# A nanobody against the UPF0235 protein BegalDRAFT_0095

The target was BegalDRAFT_0095, a small UPF0235 family protein from Gammaproteobacteria, possibly represented here by a single domain. Its site comprised a strand running from asparagine to histidine, neighbouring loops and part of a helix. Every structure and binding outcome described here came from computation, and none was measured.

Target sequence: MTFYRWDGADLILSVHVQPRASQTNIVGVHQDRLKIRTTATPVDGQANAELIKLLAKTFGVAKSHITLLQGDTSREKRFKIQSPRQLPPFIEKNE

Starting nanobody: QVQLQESGGGLVQAGGSLRLSCAASGNIDDTALLGWYRQAPGKEREFVAAITLLDDKRYADSVKGRFTISRDNAKNTVYLQMNSLKPEDTAVYYCASLPPEYWGQGTQVTVSS

Structure prediction before any mutation:
């Protein structure tokens, strides 16, 4: 359930990537990670670009506000989302 | 493109129950995060409940223990079972994709005292 934490106004997301899907989308929460399926493999730079595009749409920010912190070629990735303008209901606002 | 269609609203006595349905058509991947919102007259729209494709569920504090969200992925349909209804639950209930990019037209729920 704790797939995210706040760092000031920025959101840190822990993600698990399910590769070789028909589309790239958020699937749900699995243990301590947000599960996202993607059309590409996790070792492919194309997968990172697709994830950033999805996260930008989901959190209402430009792609440049999303930084891949860890897991460039791994299924387990961590992203920073700078000052998100939208939150899905599974993420509580920083109090 | 996703279209959302709500049904199941109506008039019910306090303490009663209703079950809302939301049928999603189009690309199911755009509806992976589905939820319910409601808006009472003169008030801001508020979150009610949400569900993922993995059956993860979240509820507003005001409805916890009384409302249950569920999903039938074969029918591409999300349900909201509303029990122990109160007059303050009276509102138009909207099905939405999350964050809310697609909205249904709404279904009226009225709870009489």
């Amino acid at each position: 359930m704790t797939f995210y934490r706040w760092d000031g106004a920025d959101l840190i997301l822990s993600v698990h990537v399910q590769p070789r899907a028909s589309q790239t989308n958020i699937v749900g929460v699995h243990q301590d990670r947000l599960k996202i399926r993607t059309t590409a493999t996790p070792v492919d730079g194309q997968a990172n670009a697709e994830l950033i595009k999805l996260l930008a749409k989901t959190f209402g920010v430009a792609k440049s506000h999303i930084t891949l912190l860890q897991g460039d070629t791994s299924r387990e990735k961590r992203f920073k989302i700078q000052s998100p303008r939208q939150l899905p209901p599974f993420i509580e606002k920083n109090e | 493109q996703v279209q959302l269609q709500e049904s199941g609203g109506g008039l019910v006595q306090a303490g009663g129950s209703l079950r809302l349905s939301c049928a999603a058509s189009g690309n199911i991947d755009d509806t992976a995060l589905l939820g319910w919102y409601r808006q009472a007259p003169g008030k801001e729209r508020e979150f009610v409940a949400a569900i993922t494709l993995l059956d993860d569920k979240r509820y507003a504090d005001s409805v916890k223990g009384r409302f249950t969200i569920s999903r039938d992925n074969a029918k591409n349909t999300v349900y909201l079972q509303m029990n122990s209804l109160k007059p303050e639950d009276t509102a138009v209930y909207y099905c939405a994709s999350l964050p809310p990019e697609y909205w249904g037209q709404g279904t009226q729920v009225t709870v009489s005292s």

Residues are numbered sequentially along each chain, without an antibody numbering scheme. Initially, the nanobody's CDR1 and CDR2 lay along the target strand Asn25 to His30. CDR2 also reached the target loop bearing Pro89, Phe90 and Glu92, while CDR3 met Pro89 and the helix at Thr58. Each mutant was made from the running best and compared with it.

1. The binder's Asp29 to Thr in CDR1, together with Leu54 to Val in CDR2, gave a poorer predicted binder. Asp29 had rested against target Gln23 and made a backbone hydrogen bond with Asn25, while the leucine had covered target Val27 and Gly28. Both replacements branch close to the backbone, and valine has less reach than leucine. The mutant could not be placed reliably, so neither edit could be singled out, and both were dropped.

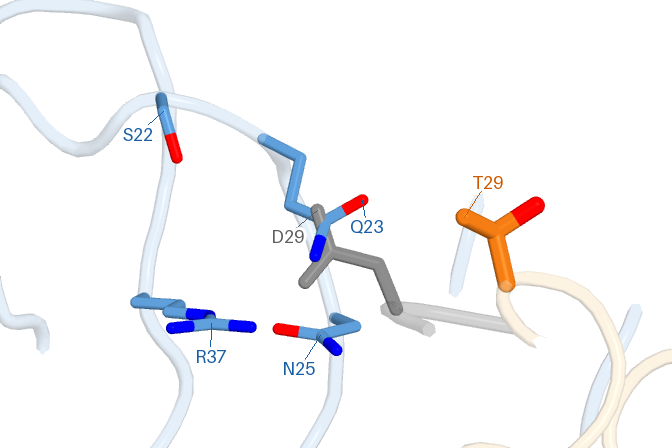
Asp29 to Thr near target Ser22, Gln23, Asn25 and Arg37, with the old side chain gray, the new one orange and target residues blue. The close-ups each come from a single predicted structure, whose polar contacts are dashed; the description keeps to bonds found in a majority of the models.

2. Leu33 to Gln in CDR1 and Ile51 to Pro in CDR2 together made a poorer predicted binder. Leu33 had lain against target Ile26, and Ile51 had only grazed target Phe90. The mutant's position on the target was uncertain. Glutamine may have suited the nonpolar neighbour badly, or proline, which lacks a backbone NH, may have disturbed CDR2. The starting design remained the running best.

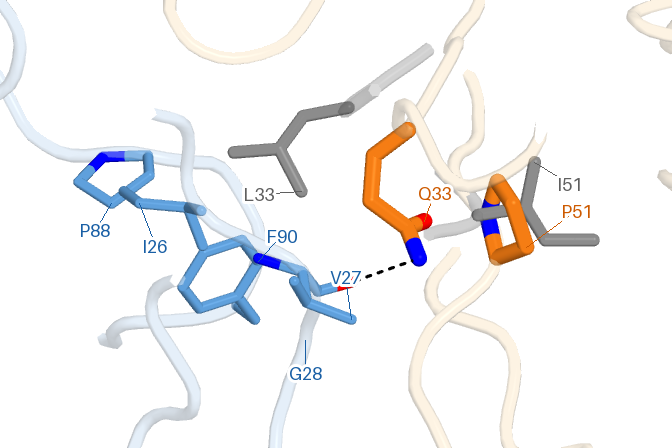
Leu33 to Gln and Ile51 to Pro, with target Ile26, Val27, Gly28, Pro88 and Phe90.

3. Asp29 to Thr alone left predicted binding about the same. The threonine kept no consistent contact with the target, so the aspartate's interactions with target Gln23 and Asn25 appeared dispensable. This suggested that the loss in mutant 1 had come from the binder's Leu54 to Val, or from the pairing. Asp29 was retained.

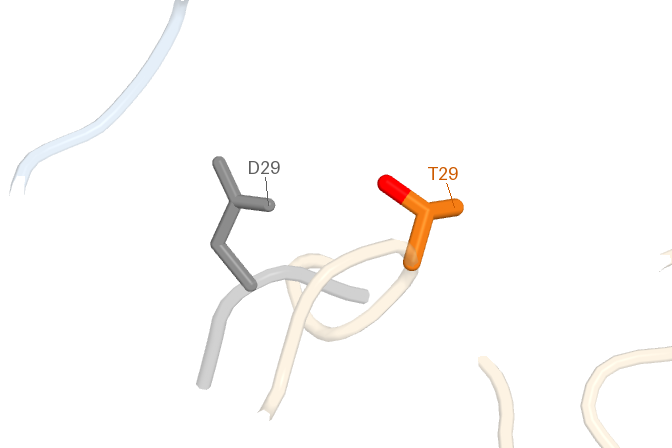
Asp29 to Thr, with the old binder laid onto the new pose and no target residue near enough to draw.

4. With Asp56 to Asn in CDR2, the nanobody became a far better predicted binder. Both side chains lay against target Val29 and hydrogen-bonded to its backbone. Elsewhere, binder Leu53 settled against target Val27, and binder Leu54 reached target Lys35. A neutral amide is generally cheaper to withdraw from water than a carboxylate, which may have helped, but the unchanged local contacts did not explain so large a gain. This mutant became the running best.

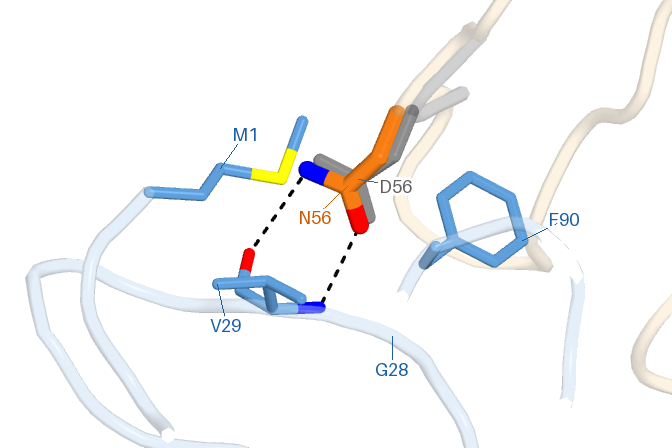
Asp56 to Asn, with target Met1, Gly28, Val29 and Phe90.

5. A better predicted binder came from combining Ala32 to Gly in CDR1 with Arg58 to Lys in CDR2. Position 32 brushed target Asn25 and Ile26 before and after. In the running best, Arg58 had lain against target Pro89 and Phe90 and hydrogen-bonded to the Pro89 backbone. Lysine kept the Phe90 contact and formed a salt bridge with target Glu92, as arginine had in the starting design. Binder Leu33 and Asn56 also gained contact with Phe90, while Pro99 lost target Gln86. Both edits were carried forward, their separate contributions unknown.

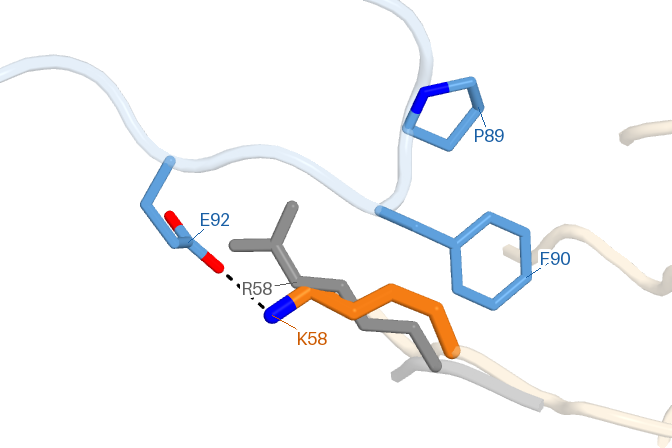
Arg58 to Lys, with target Pro89, Phe90 and Glu92.

6. Asp30 to Glu in CDR1 produced an essentially equivalent predicted binder. The aspartate had only skimmed target Asn25, whereas the longer glutamate reached target Gln23, and binder Leu98 gained contact with target Pro88. Extra reach with the same charge apparently offered little at this polar end of the site. The edit was not kept.

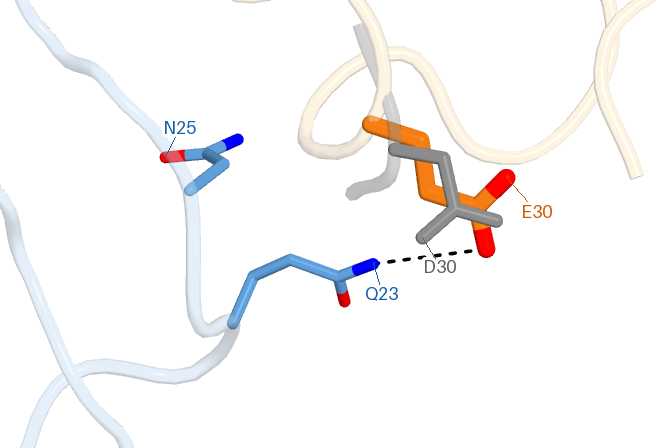
Asp30 to Glu, with target Gln23 and Asn25.

7. The mutant carrying Lys58 to Leu in CDR2 was a far poorer predicted binder. Lysine had laid its hydrocarbon stem against target Phe90 and paired its charged tip with Glu92. Leucine could supply a nonpolar surface but neither the length nor the charge, which probably accounted for the loss, although no dependable model of the complex emerged. Lys58 stayed.

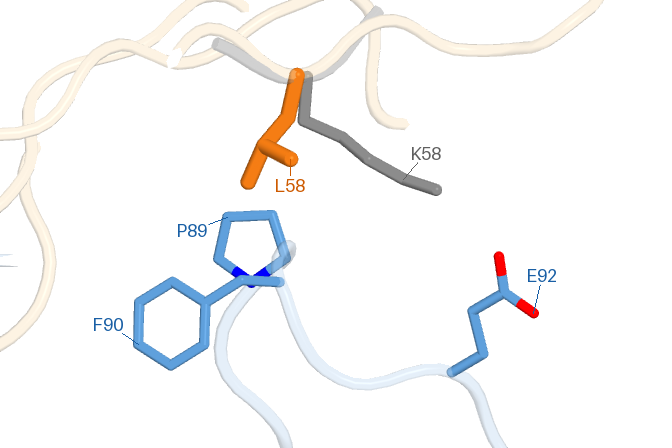
Lys58 to Leu, with target Pro89, Phe90 and Glu92.

8. Thr52 to Arg, also in CDR2, made a far poorer predicted binder. The compact threonine had fitted against target Gly28 and Phe90, where the glycine's lack of a side chain allowed a close approach. A long, charged arginine probably could not be accommodated there. The mutant's placement was too uncertain to confirm this, and Thr52 was retained.

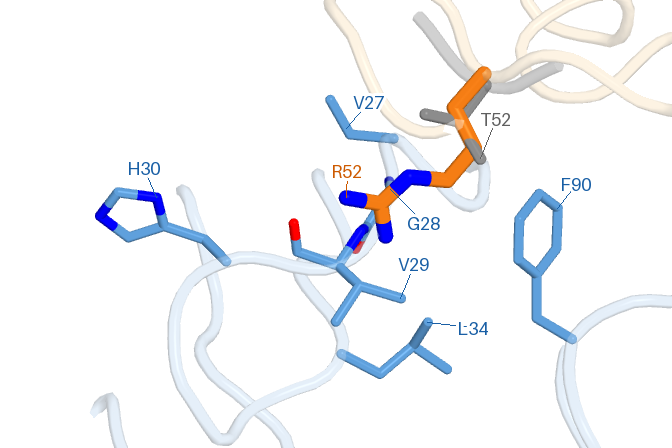
Thr52 to Arg, laid onto the earlier design's pose, with target Val27, Gly28, Val29, His30, Leu34 and Phe90.

9. Pairing Asn56 to Asp in CDR2 with Pro99 to Tyr in CDR3 yielded a poorer predicted binder. Aspartate preserved the contacts with target Val29 and Phe90, including the hydrogen bond. Proline had touched target Leu54 and Thr58 on the helix, whereas tyrosine lay against target Ile26, Thr58 and Pro88. Binder Leu33 lost Ile26, although Asp29 gained a hydrogen bond to target Ser22 and Leu98 met target Pro89. Given mutant 4, the restored charge was a plausible cause, but the edits were not separated. Neither was adopted.

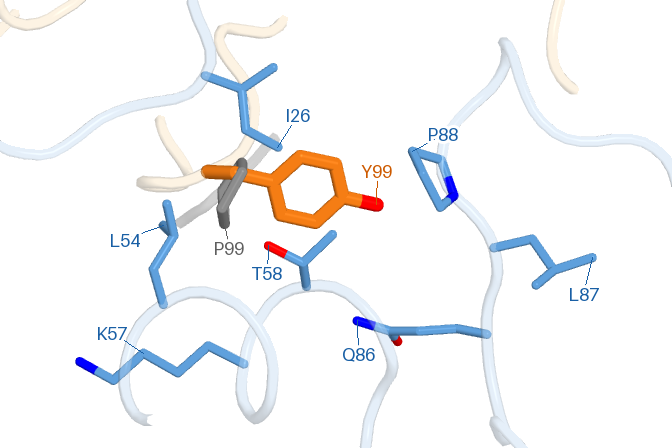
Pro99 to Tyr, with target Ile26, Leu54, Lys57, Thr58, Gln86, Leu87 and Pro88.

10. Predicted binding hardly moved with Leu53 to Gln in CDR2. Like leucine, glutamine lay against target Val27 and bonded to it backbone to backbone, and it added a hydrogen bond to target Arg37. The position seemed to contribute mainly through its main chain, and the new polar bond may only have replaced bonds to water. Leu53 remained.

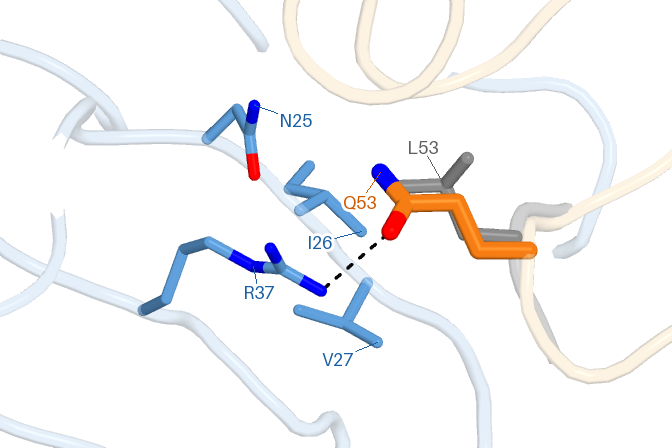
Leu53 to Gln, with target Asn25, Ile26, Val27 and Arg37.

11. Leu98 to Thr in CDR3 gave a better predicted binder. Leucine had made no persistent contact in the running best, and threonine only lightly touched target Ile26, Thr58, Pro88 and Pro89. The clearer changes lay elsewhere: binder Leu33 formed a main-chain hydrogen bond with target Ile26 and Pro99 reached target Lys57, while Asp29 lost its backbone bond with target Asn25. The smaller side chain may have let the neighbouring loops seat more closely. Thr98 was carried forward.

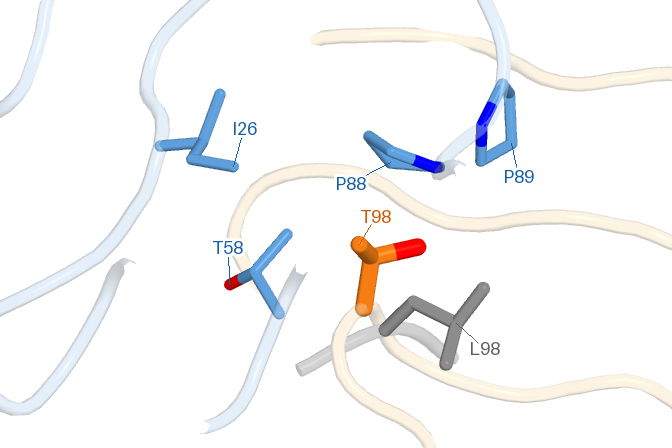
Leu98 to Thr, with target Ile26, Thr58, Pro88 and Pro89.

12. The binder's Asn56 to Asp and Lys57 to Arg, both in CDR2, together made neither a better nor a poorer predicted binder. Aspartate kept the hydrogen bond to the target Val29 backbone and the Phe90 contact, but no longer nestled against Val29. Binder position 57 just grazed Phe90 with either side chain. Aspartate was therefore tolerable in this setting. The contacts did not reveal whether arginine or the edits adopted earlier had compensated for it, and the running best was unchanged.

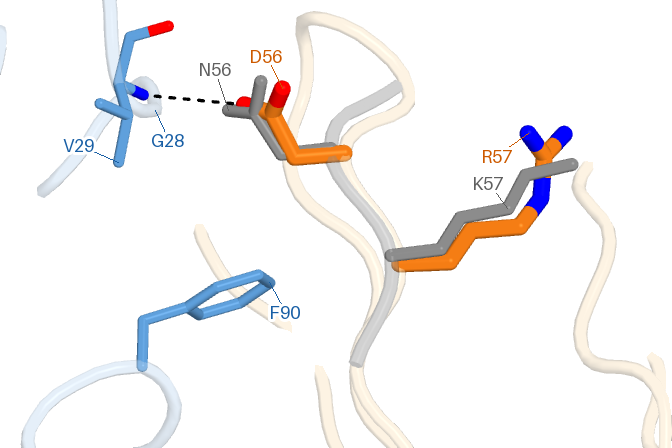
Asn56 to Asp and Lys57 to Arg, with target Gly28, Val29 and Phe90.

13. Leu33 to Tyr in CDR1 resulted in a poorer predicted binder. Leucine had bridged target Ile26, Pro89 and Phe90. Tyrosine kept these neighbours and added Pro88, but the main-chain bond with Ile26 disappeared, and binder Asn56 lost Phe90. The larger ring probably wedged the surfaces apart, so that touching more of the target brought no advantage. Leu33 was kept.

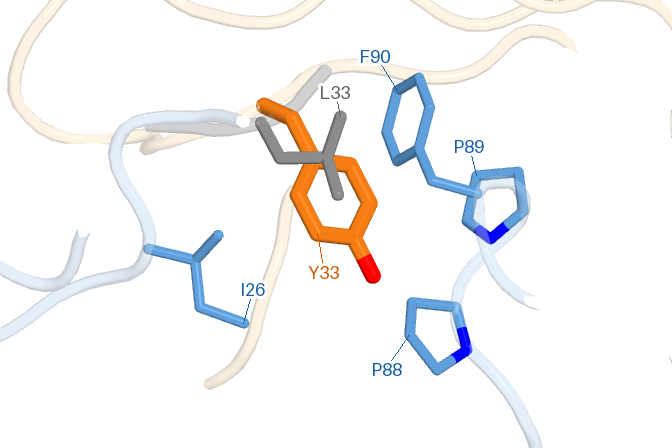
Leu33 to Tyr, with target Ile26, Pro88, Pro89 and Phe90.

14. A far poorer predicted binder followed from Ala50 to Tyr in CDR2. Both residues lay against target Pro89 and Phe90. With tyrosine, however, binder Thr52 and Asn56 lost Phe90, and Leu33 lost its main-chain bond with target Ile26. A new hydrogen bond from binder Lys58 to the Pro89 backbone did not make up the difference. A methyl group seemed to leave room for the target loop that an aromatic ring took away, and Ala50 stayed.

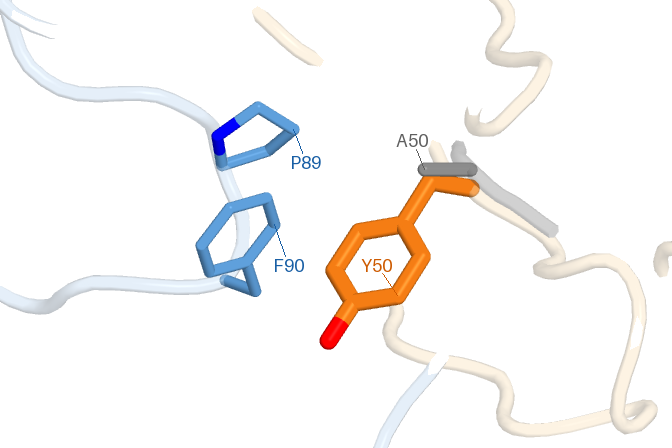
Ala50 to Tyr, with target Pro89 and Phe90.

15. After Asn56 to Ala in CDR2, the nanobody was a far poorer predicted binder. Alanine gave up both the hydrogen bond and the side-chain contact with target Val29, and only brushed Phe90. Binder Ala50 also lost Phe90, and binder Leu54 lost target Gly28. Being uncharged was evidently insufficient here, and the polar group reaching the target backbone probably anchored CDR2. Asn56 was retained.

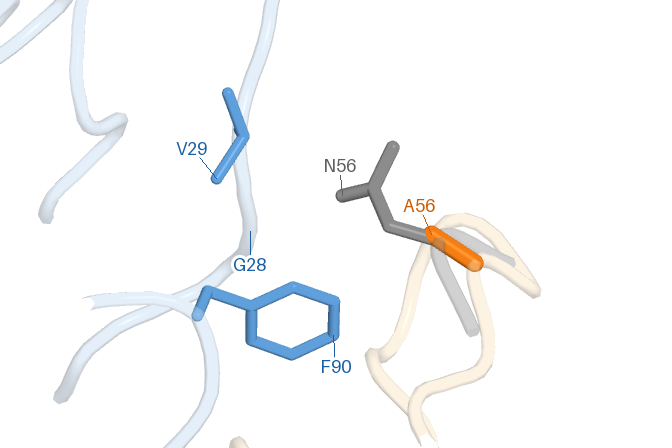
Asn56 to Ala, with target Gly28, Val29 and Phe90.

16. Pro99 to Tyr in CDR3, this time alone, made a better predicted binder. Proline had touched target Leu54, Lys57 and Thr58. Tyrosine kept the leucine and lysine contacts and extended to target Thr24, while binder Thr98 took up Thr58. Binder Asp29 regained its backbone bond with target Asn25, and binder Leu54 formed a main-chain bond with target Val27. The ring plausibly suited the helix's leucine and lysine stem. It had sat differently in mutant 9, which carried Asp56 and Leu98, so its value may have depended on context. This mutant became the running best.

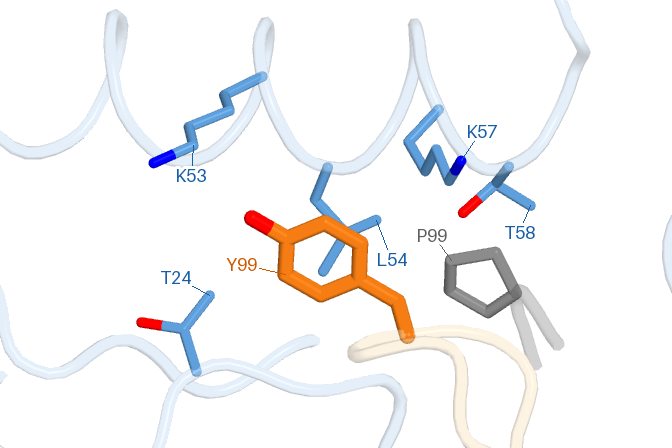
Pro99 to Tyr, with target Thr24, Lys53, Leu54, Lys57 and Thr58.

17. The Gly32 to Thr mutant, altered in CDR1, was a poorer predicted binder. Glycine had lightly touched target Asn25 and Ile26, and threonine hydrogen-bonded to the Ile26 backbone. However, binder Leu33 lost its own bond to that backbone, and Asp30 lost its contacts with target Gln23 and Asn25, although Asp29 picked up Gln23. The branched side chain apparently shifted CDR1 at a greater cost than its bond repaid. Gly32 remained.

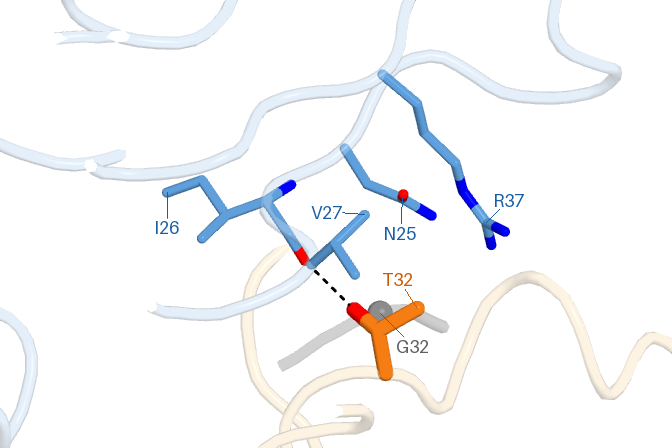
Gly32 to Thr, with target Asn25, Ile26, Val27 and Arg37.

18. Tyr99 to Trp in CDR3 produced a far poorer predicted binder. The larger ring left target Thr24, Leu54 and Lys57 for Ile26 and Thr58. Binder Leu33 lost its hold on Ile26 through both side chain and main chain, and Asp30 lost target Gln23, though Thr98 gained target Pro88 and Pro89. As in mutant 9, a ring turned toward Ile26 seemed to displace Leu33. The edit was rejected.

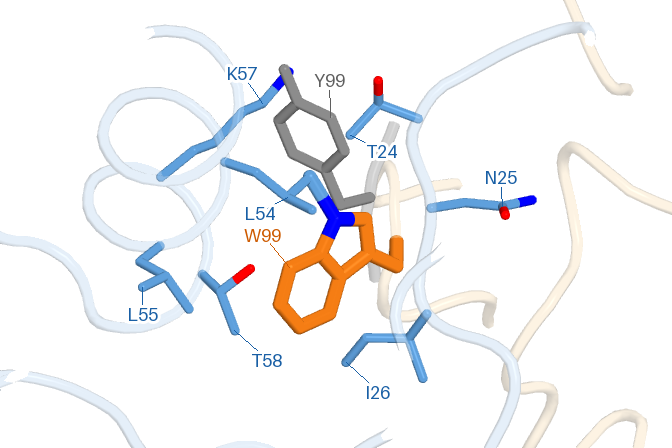
Tyr99 to Trp, with target Thr24, Asn25, Ile26, Leu54, Leu55, Lys57 and Thr58.

19. Asn56 to Ile in CDR2 gave a far poorer predicted binder, for which no trustworthy arrangement on the target was found. Isoleucine might have suited the nonpolar side chains of target Val29 and Phe90, but it could not reproduce asparagine's hydrogen bond to the Val29 backbone. Together with the alanine mutant, this suggested that the polar interaction mattered more than hydrophobic bulk. Asn56 stayed.

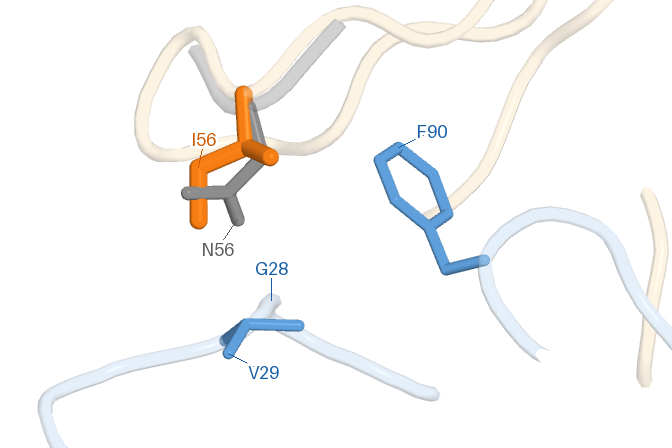
Asn56 to Ile, laid onto the earlier design's pose, with target Gly28, Val29 and Phe90.

The overall best was mutant 16, a far better predicted binder than the starting nanobody, with a confidently modelled interface. It carried Ala32 to Gly, Asp56 to Asn, Arg58 to Lys, Leu98 to Thr and Pro99 to Tyr.

Final nanobody: QVQLQESGGGLVQAGGSLRLSCAASGNIDDTGLLGWYRQAPGKEREFVAAITLLDNKKYADSVKGRFTISRDNAKNTVYLQMNSLKPEDTAVYYCASTYPEYWGQGTQVTVSS

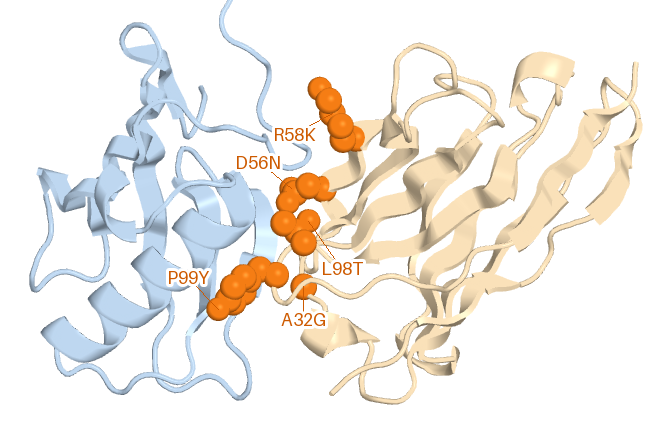
The whole final complex, with the target pale blue, the binder pale orange and the side chains that differ from the start as orange spheres.

The predictions favored a binder that lay close along the target strand, with main-chain bonds from binder Leu33 to target Ile26 and from binder Leu53 and Leu54 to target Val27. Binder position 56 needed a small polar side chain able to bond to the target Val29 backbone. Asparagine served best, aspartate was tolerated in one setting, and alanine and isoleucine fared badly. Around target Pro89 and Phe90, the preferred arrangement was binder Leu33, a small Ala50 and a compact Thr52, with Phe47 alongside and a long, positive residue at 58 reaching target Glu92. In CDR3, a modest threonine at 98 and a tyrosine at 99 suited the target helix. Binder positions 29, 30 and 53 accepted the single substitutions tried without gaining from them.

The predictions argued against added bulk at binder positions 32, 33, 50 and 52, leucine in place of the charge at 58, and tryptophan at 99. A new side-chain contact was generally a poor trade when it cost the main-chain bond to target Ile26.